# Reading an antibody interface on a bacterial acetyltransferase

The target is an acetyltransferase protein from bacteria: MNANVITADIRYTDWLISHDPHVPAHWVKRCLSAGEYIITLTDAEPAGFLRYSWFWGVIPYMDMIWVIPQYRRRGIGGLLFQRWETAMREQQATQLMTSSVADEKEPQQFHRSNGFREAGAISFGKFQPQSEVFLIKDL

The binder is an antibody Fv, heavy chain then light chain: VH: EVQLLESGGGLVQPGGSLRLSCAASGFTFSDYIMSWVRQAPGKGLEWVSAINEDGSSTYYADSVKGRFTISRDNSKNTLYLQMNSLRAEDTAVYYCAREDVNLGGAADLWGRGTLVTVSS VL: QSVLTQPPSVSAAPGQKVTISCSGSSSNFPMMEISWYQQLPGTAPKLLIYDNSKRASGIPDRFSGSKSGTSATLGITGLQTGDEADYYCGTQDGSSGADVFGGGTKLTVL

Modelled complex:
Amino acid sequence: MNANVITADIRYTDWLISHDPHVPAHWVKRCLSAGEYIITLTDAEPAGFLRYSWFWGVIPYMDMIWVIPQYRRRGIGGLLFQRWETAMREQQATQLMTSSVADEKEPQQFHRSNGFREAGAISFGKFQPQSEVFLIKDL
Amino acid sequence: EVQLLESGGGLVQPGGSLRLSCAASGFTFSDYIMSWVRQAPGKGLEWVSAINEDGSSTYYADSVKGRFTISRDNSKNTLYLQMNSLRAEDTAVYYCAREDVNLGGAADLWGRGTLVTVSS
Amino acid sequence: QSVLTQPPSVSAAPGQKVTISCSGSSSNFPMMEISWYQQLPGTAPKLLIYDNSKRASGIPDRFSGSKSGTSATLGITGLQTGDEADYYCGTQDGSSGADVFGGGTKLTVL
């Protein structure tokens, strides 16, 4: 099994639009043009993705990480994260950031296993009834 | 016949240890992701742990991480769960389950379960 | 508390139809593949439905699954007394690889 982790380009636009429904198509394209999608290819087929952005222009923020069912339980989530962390260190980031909904235990456990610690929570009121827990990792 | 058979349950004191086994037969064990799911008396199903086909990747629920260790021996068609630092909350029937990636990771085969009771 | 919420119980008469809901609180619910399990009293769970709507091998077509928005539904038609059981929805979290189960629904056939 041959797994490659790369910065995605426009070839993967349609796949990402269909597999990352949290953002509209124009935002997927924006992230692609900025090099803000990392994807795994297994035998040239996309298996998972990580979308990120830059909080305050300086703190890399992992917005989304997801592995499709056929490729789960194979460490691909860890490979995506490791590649992202390496890339962000190469761009001289000194901290990483992410978040998840307060009552979603499994994503929070994943983030802790990658070295994140809780840094606070924000209530979004009507936009999102559940609080969002924010996590940071010092590099 | 295709089956999973758990063993190793019993009564143990808090802080104690126990090792569960799950013997697989009737299918190619090394082709499947395996998991442990537990059910406290009168309660629902709770996922505990999973291990991929060759044992290179392991996964744990937050409630057991650092205390439980999943492993497999593909030459013996056996899945294991080493449970350390047991607590009263770990009292449950423990099921061995086979996951199929072609079924979206659903568990299509379950053992009968083995009861673990953690009590003073 | 589970990210998948089920009613604690439902009931219907023999021969009738019943539905059991599974509501997802996760923003990722639209991306999840929902499975359904039947647990007869004193037995291990048994897979009924996978990938939201596909029946497992040997499951009769009176069992059906669907998913939309933030909710998934197990439908059972032609209810039989042998259908009295606990029913669980389940999924895998695509970020962590962890399995998640709903709290379960007790079906009573009256």
């Amino acid at each position: 099994m041959n797994a490659n982790v790369i910065t995605a380009d426009i070839r993967y636009t349609d796949w990402l639009i269909s597999h990352d429904p949290h953002v509209p198509a124009h935002w997927v394209k924006r992230c692609l043009s900025a090099g803000e999608y990392i994807i795994t290819l297994t035998d040239a087929e996309p298996a998972g993705f990580l979308r990120y952005s830059w909080f305050w222009g300086v703190i890399p923020y992992m917005d989304m990480i997801w592995v499709i069912p056929q490729y789960r339980r194979r460490g691909i989530g860890g490979l995506l994260f490791q590649r992202w962390e390496t890339a962000m260190r190469e761009q001289q980031a000194t901290q990483l950031m992410t978040s998840s909904v307060a009552d979603e235990k499994e994503p929070q456990q994943f983030h802790r296993s990658n070295g994140f610690r809780e840094a606070g929570a924000i209530s979004f009121g009507k936009f999102q009834p559940q609080s969002e827990v924010f996590l940071i990792k010092d590099l | 016949e295709v089956q999973l058979l758990e063993s190793g349950g019993g009564l143990v004191q808090p802080g104690g240890s126990l090792r569960l086994s799950c013997a697989a037969s009737g299918f190619t064990f090394s082709d499947y992701i395996m998991s442990w799911v537990r059910q406290a008396p009168g309660k629902g199903l709770e996922w505990v742990s999973a291990i991929n086909e060759d044992g290179s990747s392991t996964y744990y629920a937050d409630s057991v991480k650092g205390r439980f260790t999943i492993s497999r021996d593909n030459s013996k068609n056996t899945l294991y769960l080493q449970m350390n630092s047991l607590r009263a909350e770990d009292t449950a029937v423990y099921y061995c389950a086979r996951e199929d990636v072609n079924l979206g990771g659903a568990a299509d085969l379950w053992g009968r379960g083995t009861l673990v009771t953690v009590s003073s | 508390q589970s990210v998948l919420t089920q009613p604690p119980s439902v009931s219907a008469a023999p021969g009738q139809k019943v539905t059991i809901s599974c509501s997802g609180s996760s923003s990722n619910f639209p991306m999840m593949e929902i499975s359904w399990y039947q647990q007869l009293p004193g037995t291990a769970p048994k897979l009924l439905i996978y990938d939201n709507s596909k029946r497992a091998s040997g499951i009769p077509d009176r069992f059906s699954g669907s998913k939309s928005g933030t909710s998934a539904t197990l439908g059972i038609t032609g209810l039989q007394t042998g259908d009295e059981a606990d029913y669980y929805c389940g999924t895998q979290d695509g970020s962590s690889g962890a399995d998640v189960f709903g709290g379960g629904t007790k079906l009573t056939v009256l």

Enzymes of this family move an acetyl group from acetyl-CoA onto another molecule. Residues are numbered sequentially along each chain shown. Nobody has measured binding here; every structure and every outcome below is computed by a structure prediction model.

The site centres on a positively charged target loop, Arg72, Arg73 and Arg74. Beside it lie a strand with nonpolar residues (Met64 to Val67) and an acidic patch, Glu104 and Glu106. In the starting model, heavy-chain Glu99 and light-chain Asp99 form salt bridges with Arg73, while light-chain Met31 sits among Pro21, Phe49, Met64 and Trp66. Each trial alters the best design so far, called the parent, and a change is kept only if the prediction improves.

## 1. Light-chain glycine 94

Does light-chain glycine 94 to tyrosine strengthen or weaken the predicted complex with the target? Gly94 sits in CDR-L3, where its backbone hydrogen-bonds with the backbone of target Val67.

It weakens the complex, by a large margin in the prediction, so the parent stays as it was. The model finds no reliable placement for Tyr94. Probably a bulky side chain does not fit where a bare backbone lies against the strand.

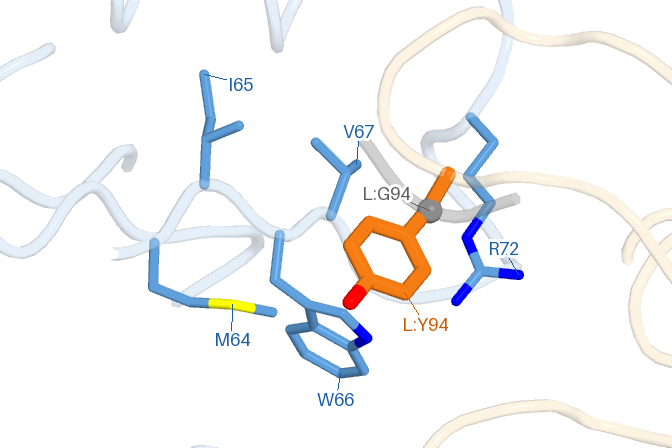
Light-chain glycine 94 to tyrosine, with the old side chain gray, the new one orange and target residues Met64, Ile65, Trp66, Val67 and Arg72 blue. In every panel, a dashed line is a polar contact in that particular model; the text counts only contacts that most of the models share.

## 2. Heavy-chain tyrosine 59 and light-chain serine 96

Is predicted complex formation favoured or disfavoured by heavy-chain tyrosine 59 to tryptophan together with light-chain serine 96 to arginine? Tyr59, in CDR-H2, lies against target Arg73, and its side chain hydrogen-bonds to the backbone of Gly75. Ser96, in CDR-L3, rests on Glu106.

Disfavoured, and strongly so in the model; neither change is kept. Neither new residue has a trustworthy position. Tryptophan lacks tyrosine's hydroxyl, which may matter, but the pair cannot be separated. Arginine's opposite charge to Glu106 does not rescue the design.

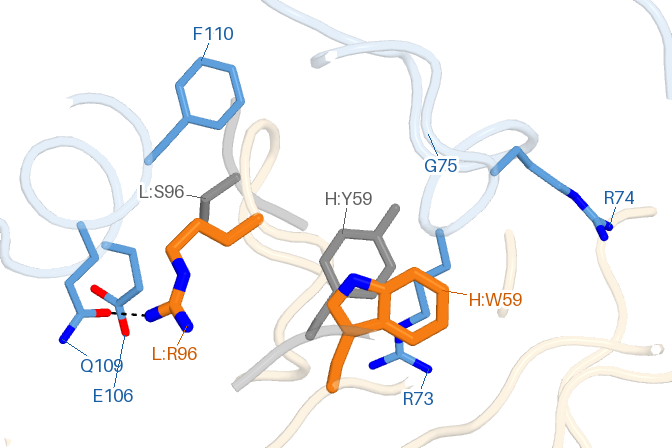
Light-chain serine 96 to arginine and heavy-chain tyrosine 59 to tryptophan, near target residues Arg73, Arg74, Gly75, Glu106, Gln109 and Phe110.

## 3. Heavy-chain isoleucine 33 and light-chain glutamate 33

True or false: heavy-chain isoleucine 33 to methionine plus light-chain glutamate 33 to aspartate would boost the binder's predicted affinity. Ile33, in CDR-H1, contacts target Arg73. Glu33, in CDR-L1, touches Pro69 and forms a salt bridge with Arg72.

False; predicted affinity goes down, and the parent is unchanged. Met33 still contacts Arg73, but Asp33 loses the salt bridge and nearly all contact with Pro69. Aspartate keeps the charge on a shorter side chain, so reach is a likely problem, though the methionine may contribute.

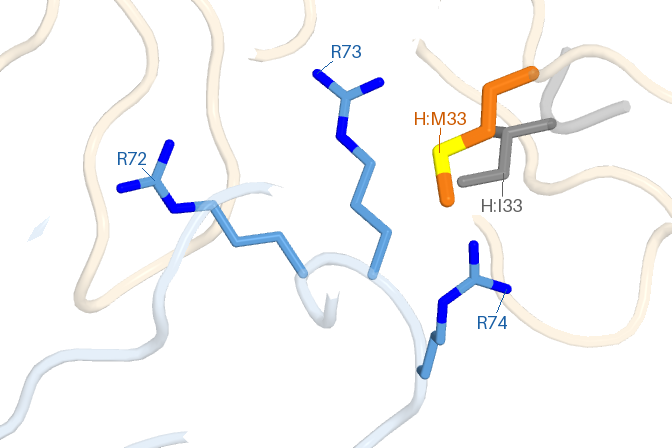
Heavy-chain isoleucine 33 to methionine, beside target residues Arg72, Arg73 and Arg74.

## 4. Heavy-chain alanine 50 and light-chain glycine 97

What would you expect if heavy-chain alanine 50 to leucine and light-chain glycine 97 to phenylalanine were modelled together against the target? Ala50, in CDR-H2, only grazes target Arg73. Gly97, in CDR-L3, makes a backbone hydrogen bond to Arg73.

Expect weaker predicted binding; both changes are dropped. Leu50 now leans on Arg73, and Phe97 keeps the backbone bond while covering Val67, Gly77 and Phe110. Yet heavy-chain Glu99 loses its salt bridge with Arg73. The added bulk may disturb that charge pairing, though neither change is isolated.

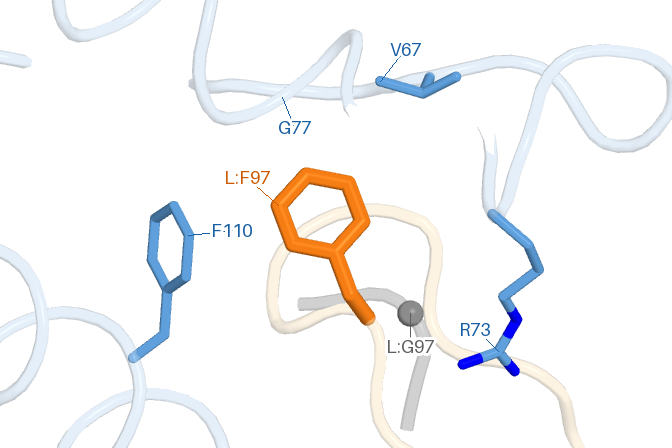
Light-chain glycine 97 to phenylalanine, with target residues Val67, Arg73, Gly77 and Phe110.

## 5. Light-chain aspartate 93 and serine 95

If light-chain aspartate 93 to glycine and serine 95 to lysine went into the binder, would the predicted complex be more or less stable? Both residues sit in CDR-L3. Asp93 contacts target Glu106 and Pro107; Ser95 contacts Ile65.

Less stable, the model says, and the parent stands. Gly93 keeps only faint contact. Lys95 gains plenty: its side chain hydrogen-bonds to the backbone of Ile65, its own backbone bonds to Glu106, and it touches Pro107 and Phe110. Elsewhere, heavy-chain Asn52 loses its hydrogen bond to the backbone of Arg73. Placing lysine's charge among nonpolar neighbours may be costly, but the changes came as a pair.

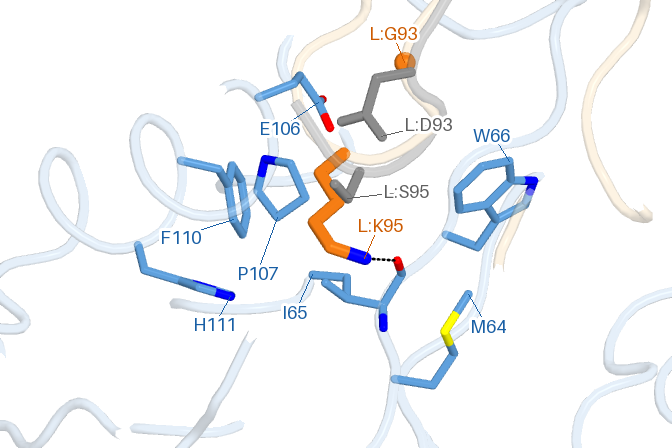
Light-chain serine 95 to lysine and aspartate 93 to glycine, near target residues Met64, Ile65, Trp66, Glu106, Pro107, Phe110 and His111.

## 6. Light-chain glycine 94 and aspartate 99

Do light-chain glycine 94 to asparagine and aspartate 99 to glycine, made together, strengthen or weaken the predicted complex? Gly94 pairs backbone to backbone with target Val67, and Asp99, also in CDR-L3, holds a salt bridge with Arg73.

They weaken it greatly in the prediction, and neither is carried forward. No dependable pose emerges for either residue. Glycine at 99 cannot supply the lost negative charge, a plausible cause, but asparagine at 94 could be equally to blame.

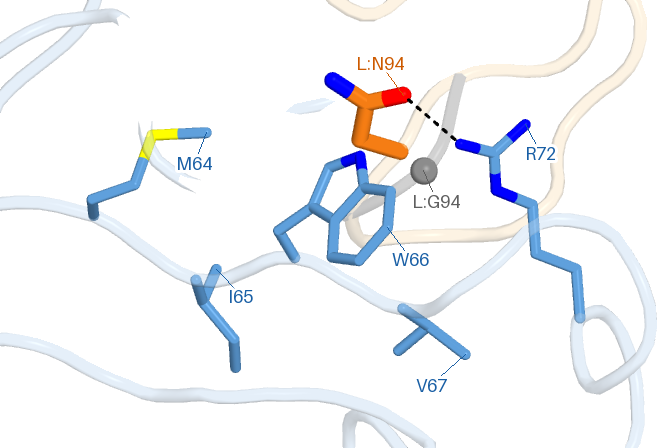
Light-chain glycine 94 to asparagine, with target residues Met64, Ile65, Trp66, Val67 and Arg72.

## 7. Light-chain glutamine 92

Is predicted complex formation favoured or disfavoured by light-chain glutamine 92 to tryptophan? Gln92, in CDR-L3, lies against target Arg72.

Favoured: the design improves in the model, and Trp92 joins the parent. The new side chain reaches Val67 and Pro69 as well as Arg72. Heavy-chain Glu99 now forms a salt bridge with Arg72, while light-chain Glu33 loses its own. A broad aromatic ring probably suits this mix of nonpolar surface and arginine.

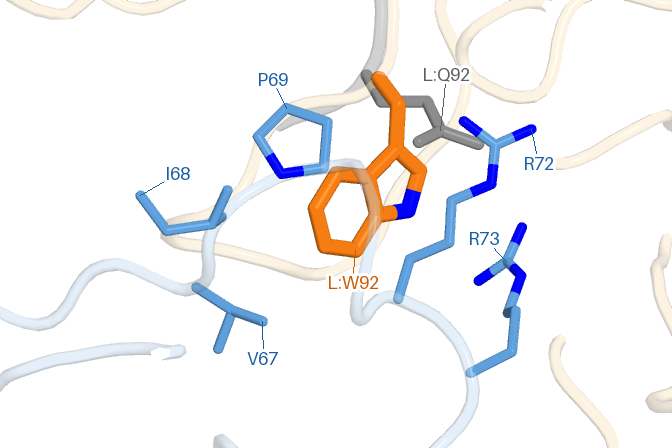
Light-chain glutamine 92 to tryptophan, beside target residues Val67, Ile68, Pro69, Arg72 and Arg73.

## 8. Light-chain glutamate 33 and alanine 98

True or false: light-chain glutamate 33 to leucine plus alanine 98 to threonine would boost the binder's predicted affinity. In the current parent, Glu33 of CDR-L1 has only slight contact with target Pro69. Ala98, in CDR-L3, rests on Glu106.

False; predicted affinity drops sharply, and the parent is retained. Neither replacement settles into a believable position. The parent's modest contacts do not explain so large a loss, nor show which change causes it.

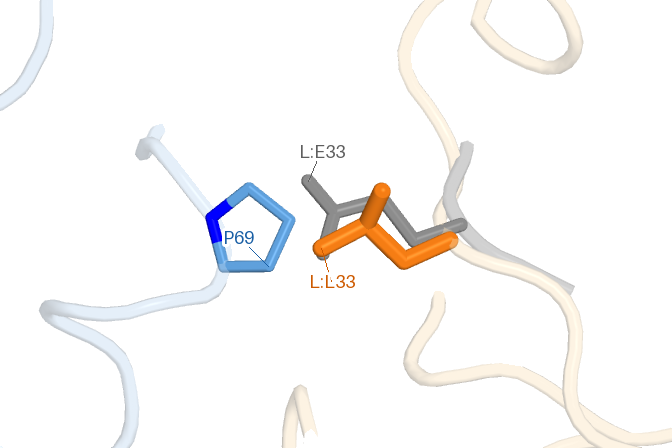
Light-chain glutamate 33 to leucine, the variant laid onto the earlier design's pose, with target residue Pro69.

## 9. Light-chain glycine 94 and valine 100

What would you expect if light-chain glycine 94 to arginine and valine 100 to tyrosine were modelled against the target? Gly94 still pairs with the backbone of target Val67; Val100, at the end of CDR-L3, just reaches Glu106.

Expect much weaker predicted binding; both are rejected. Neither new residue is placed with confidence. Arginine at 94 probably meets the same crowding as any sizeable side chain there, although tyrosine 100 may add to the damage.

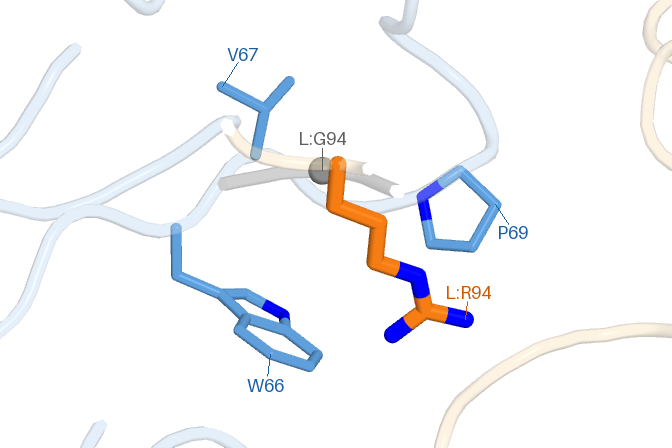
Light-chain glycine 94 to arginine, near target residues Trp66, Val67 and Pro69.

## 10. Heavy-chain glutamate 99 and light-chain glycine 97

If heavy-chain glutamate 99 to aspartate and light-chain glycine 97 to aspartate went into the binder, would the predicted complex be more or less stable? Glu99, in CDR-H3, forms a salt bridge with target Arg72. Gly97 makes a backbone hydrogen bond to Arg73.

More stable, according to the model, and both changes enter the parent. Heavy-chain Asp99 keeps the salt bridge with Arg72. Light-chain Asp97 keeps its backbone bond and adds a salt bridge with Arg73 plus a side-chain hydrogen bond to that residue's backbone. Extra negative charge beside arginine is the likely benefit, though the pair was not split.

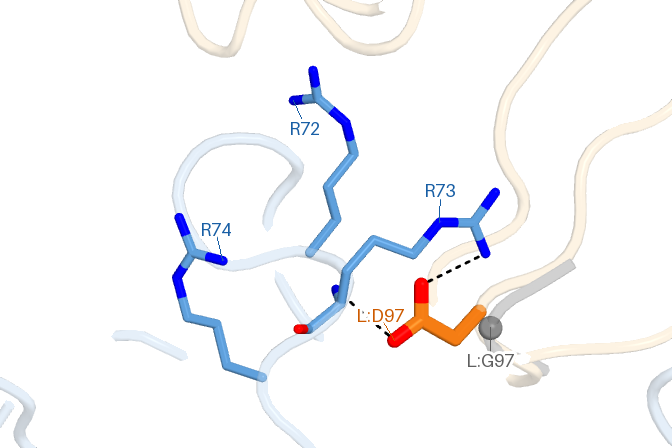
Light-chain glycine 97 to aspartate, with target residues Arg72, Arg73 and Arg74.

## 11. Heavy-chain serine 57 and light-chain serine 27

Do heavy-chain serine 57 to tyrosine and light-chain serine 27 to tyrosine strengthen or weaken the predicted complex? Ser57, in CDR-H2, is at the fringe of target Arg73; Ser27, in CDR-L1, is at the fringe of His22.

They strengthen it in the prediction, and both are carried forward. Tyr57 covers Arg74 and Gly75. Tyr27 lies against His22, and its backbone hydrogen-bonds to His22 and Glu104. Larger aromatic side chains probably use edges that serine leaves open, but the share of each is unknown.

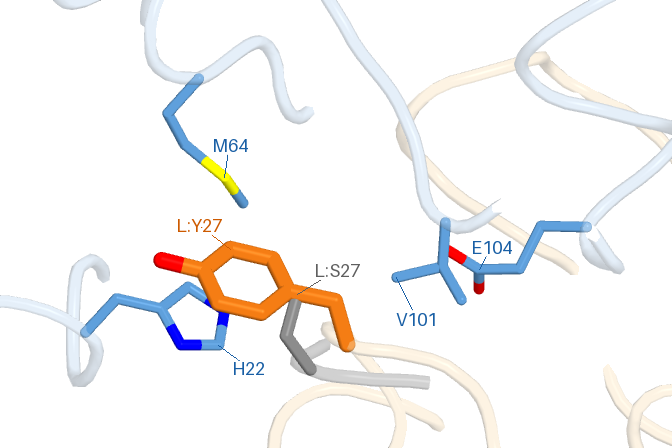
Light-chain serine 27 to tyrosine, near target residues His22, Met64, Val101 and Glu104.

## 12. Light-chain aspartate 99

Is predicted complex formation favoured or disfavoured by light-chain aspartate 99 to asparagine? Asp99 forms a salt bridge with target Arg73.

Disfavoured, by a wide margin in the model, so aspartate stays. Asn99 hydrogen-bonds to Arg72 and Arg73, and heavy-chain Asp99 gains a salt bridge with Arg73. Even so, heavy-chain Asn52 loses its contacts with Arg73. Asparagine is similar in size but uncharged, so the missing negative charge is the likely reason.

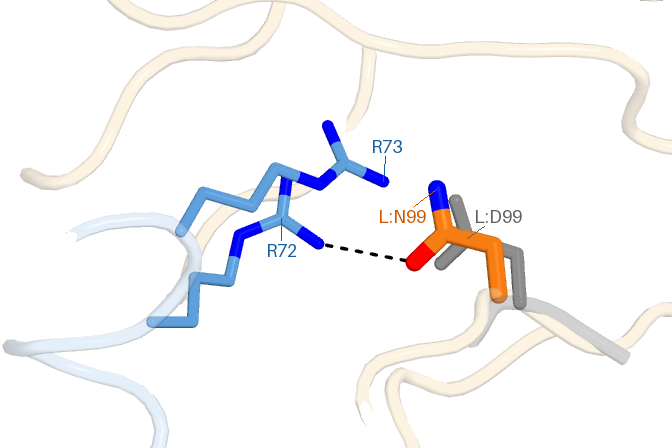
Light-chain aspartate 99 to asparagine, beside target residues Arg72 and Arg73.

## 13. Light-chain serine 95

True or false: light-chain serine 95 to lysine, now on its own, would boost the binder's predicted affinity. In the current parent, Ser95 contacts target Ile65 and Trp66.

False; predicted affinity falls a long way, and serine remains. Lys95 hydrogen-bonds to Thr98, His111 and the backbone of Ser99, and touches Pro107 and Phe110. Meanwhile heavy-chain Asp100 and Val101 lose their backbone bonds to Arg72. A long, charged side chain probably fits this partly nonpolar spot poorly, despite its new partners.

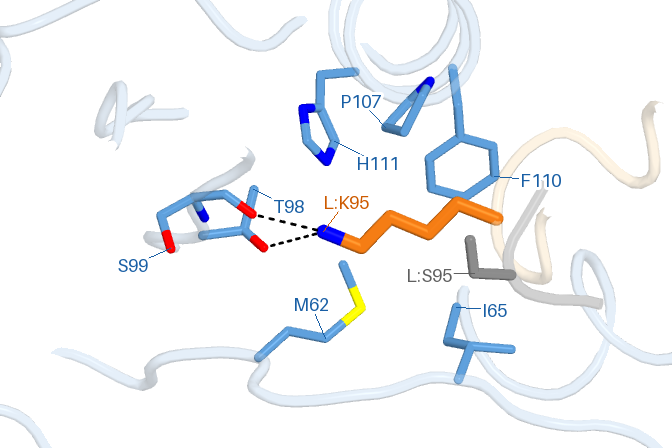
Light-chain serine 95 to lysine, with target residues Met62, Ile65, Thr98, Ser99, Pro107, Phe110 and His111.

## 14. Heavy-chain glutamate 53 and light-chain serine 26

What would you expect if heavy-chain glutamate 53 to tyrosine and light-chain serine 26 to lysine were modelled against the target? Glu53, in CDR-H2, forms a salt bridge with target Arg74. Ser26, in CDR-L1, hydrogen-bonds to Glu104.

Expect far weaker predicted binding; the parent keeps both original residues. Tyr53 finds no lasting partner on the target, and Lys26 turns to the backbone of Phe127. Light-chain Asn28 also loses its hydrogen bond to His22. Losing the negative charge opposite Arg74 may well hurt, but lysine 26 shares the blame.

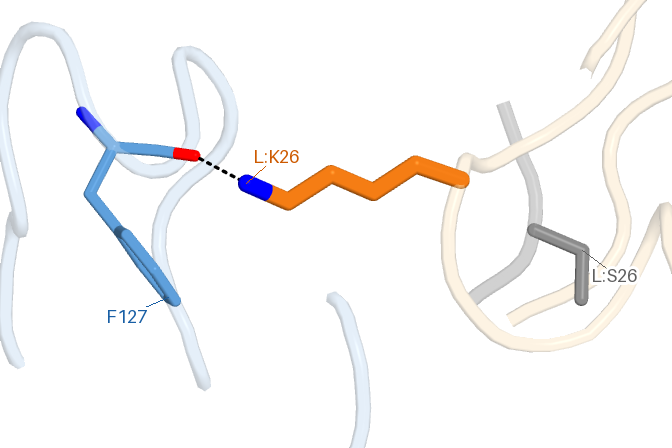
Light-chain serine 26 to lysine, the old binder laid onto the new pose, with target residue Phe127.

## What this target wants from a binder

The best design carries heavy-chain Tyr57 and Asp99 and light-chain Tyr27, Trp92 and Asp97, and is predicted to be far better than the start: VH: EVQLLESGGGLVQPGGSLRLSCAASGFTFSDYIMSWVRQAPGKGLEWVSAINEDGSYTYYADSVKGRFTISRDNSKNTLYLQMNSLRAEDTAVYYCARDDVNLGGAADLWGRGTLVTVSS VL: QSVLTQPPSVSAAPGQKVTISCSGSSYNFPMMEISWYQQLPGTAPKLLIYDNSKRASGIPDRFSGSKSGTSATLGITGLQTGDEADYYCGTWDGSSDADVFGGGTKLTVL

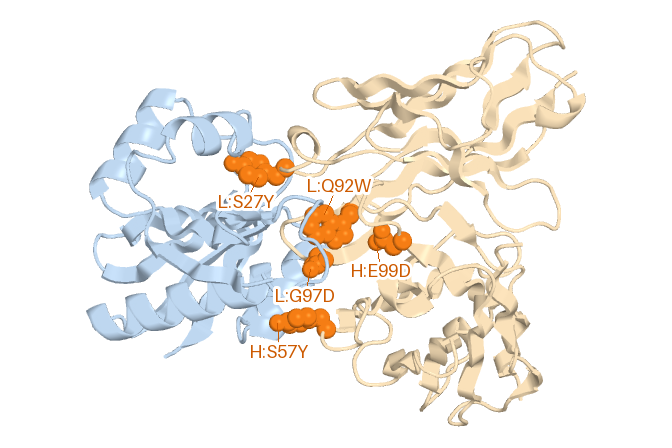
The whole final complex, target pale blue and binder pale orange, with the side chains that differ from the start as orange spheres.

The predictions favor negative charge around the arginine loop. Light-chain Asp99 is the clearest case, since asparagine alone is predicted to cost a great deal. Heavy-chain Glu53, heavy-chain Asp99 and light-chain Asp97 fit the same pattern, though their trials involved paired changes.

Light-chain position 94 should stay glycine: tyrosine fails alone in the model, and asparagine and arginine fail in company. Position 95 favors small serine over lysine, and position 92 a broad tryptophan. Tyrosines at heavy-chain 57 and light-chain 27 are favored as a pair. Heavy-chain Tyr59 and light-chain Ser26 are best left alone, with less certainty, because their replacements were never tested singly.

Light-chain position 33 calls for caution. Both replacements accompany poorer predictions, yet the parent improves at position 92 even as Glu33 loses its salt bridge. More broadly, new contacts do not guarantee a better prediction: lysine 95 gains several and still falls behind.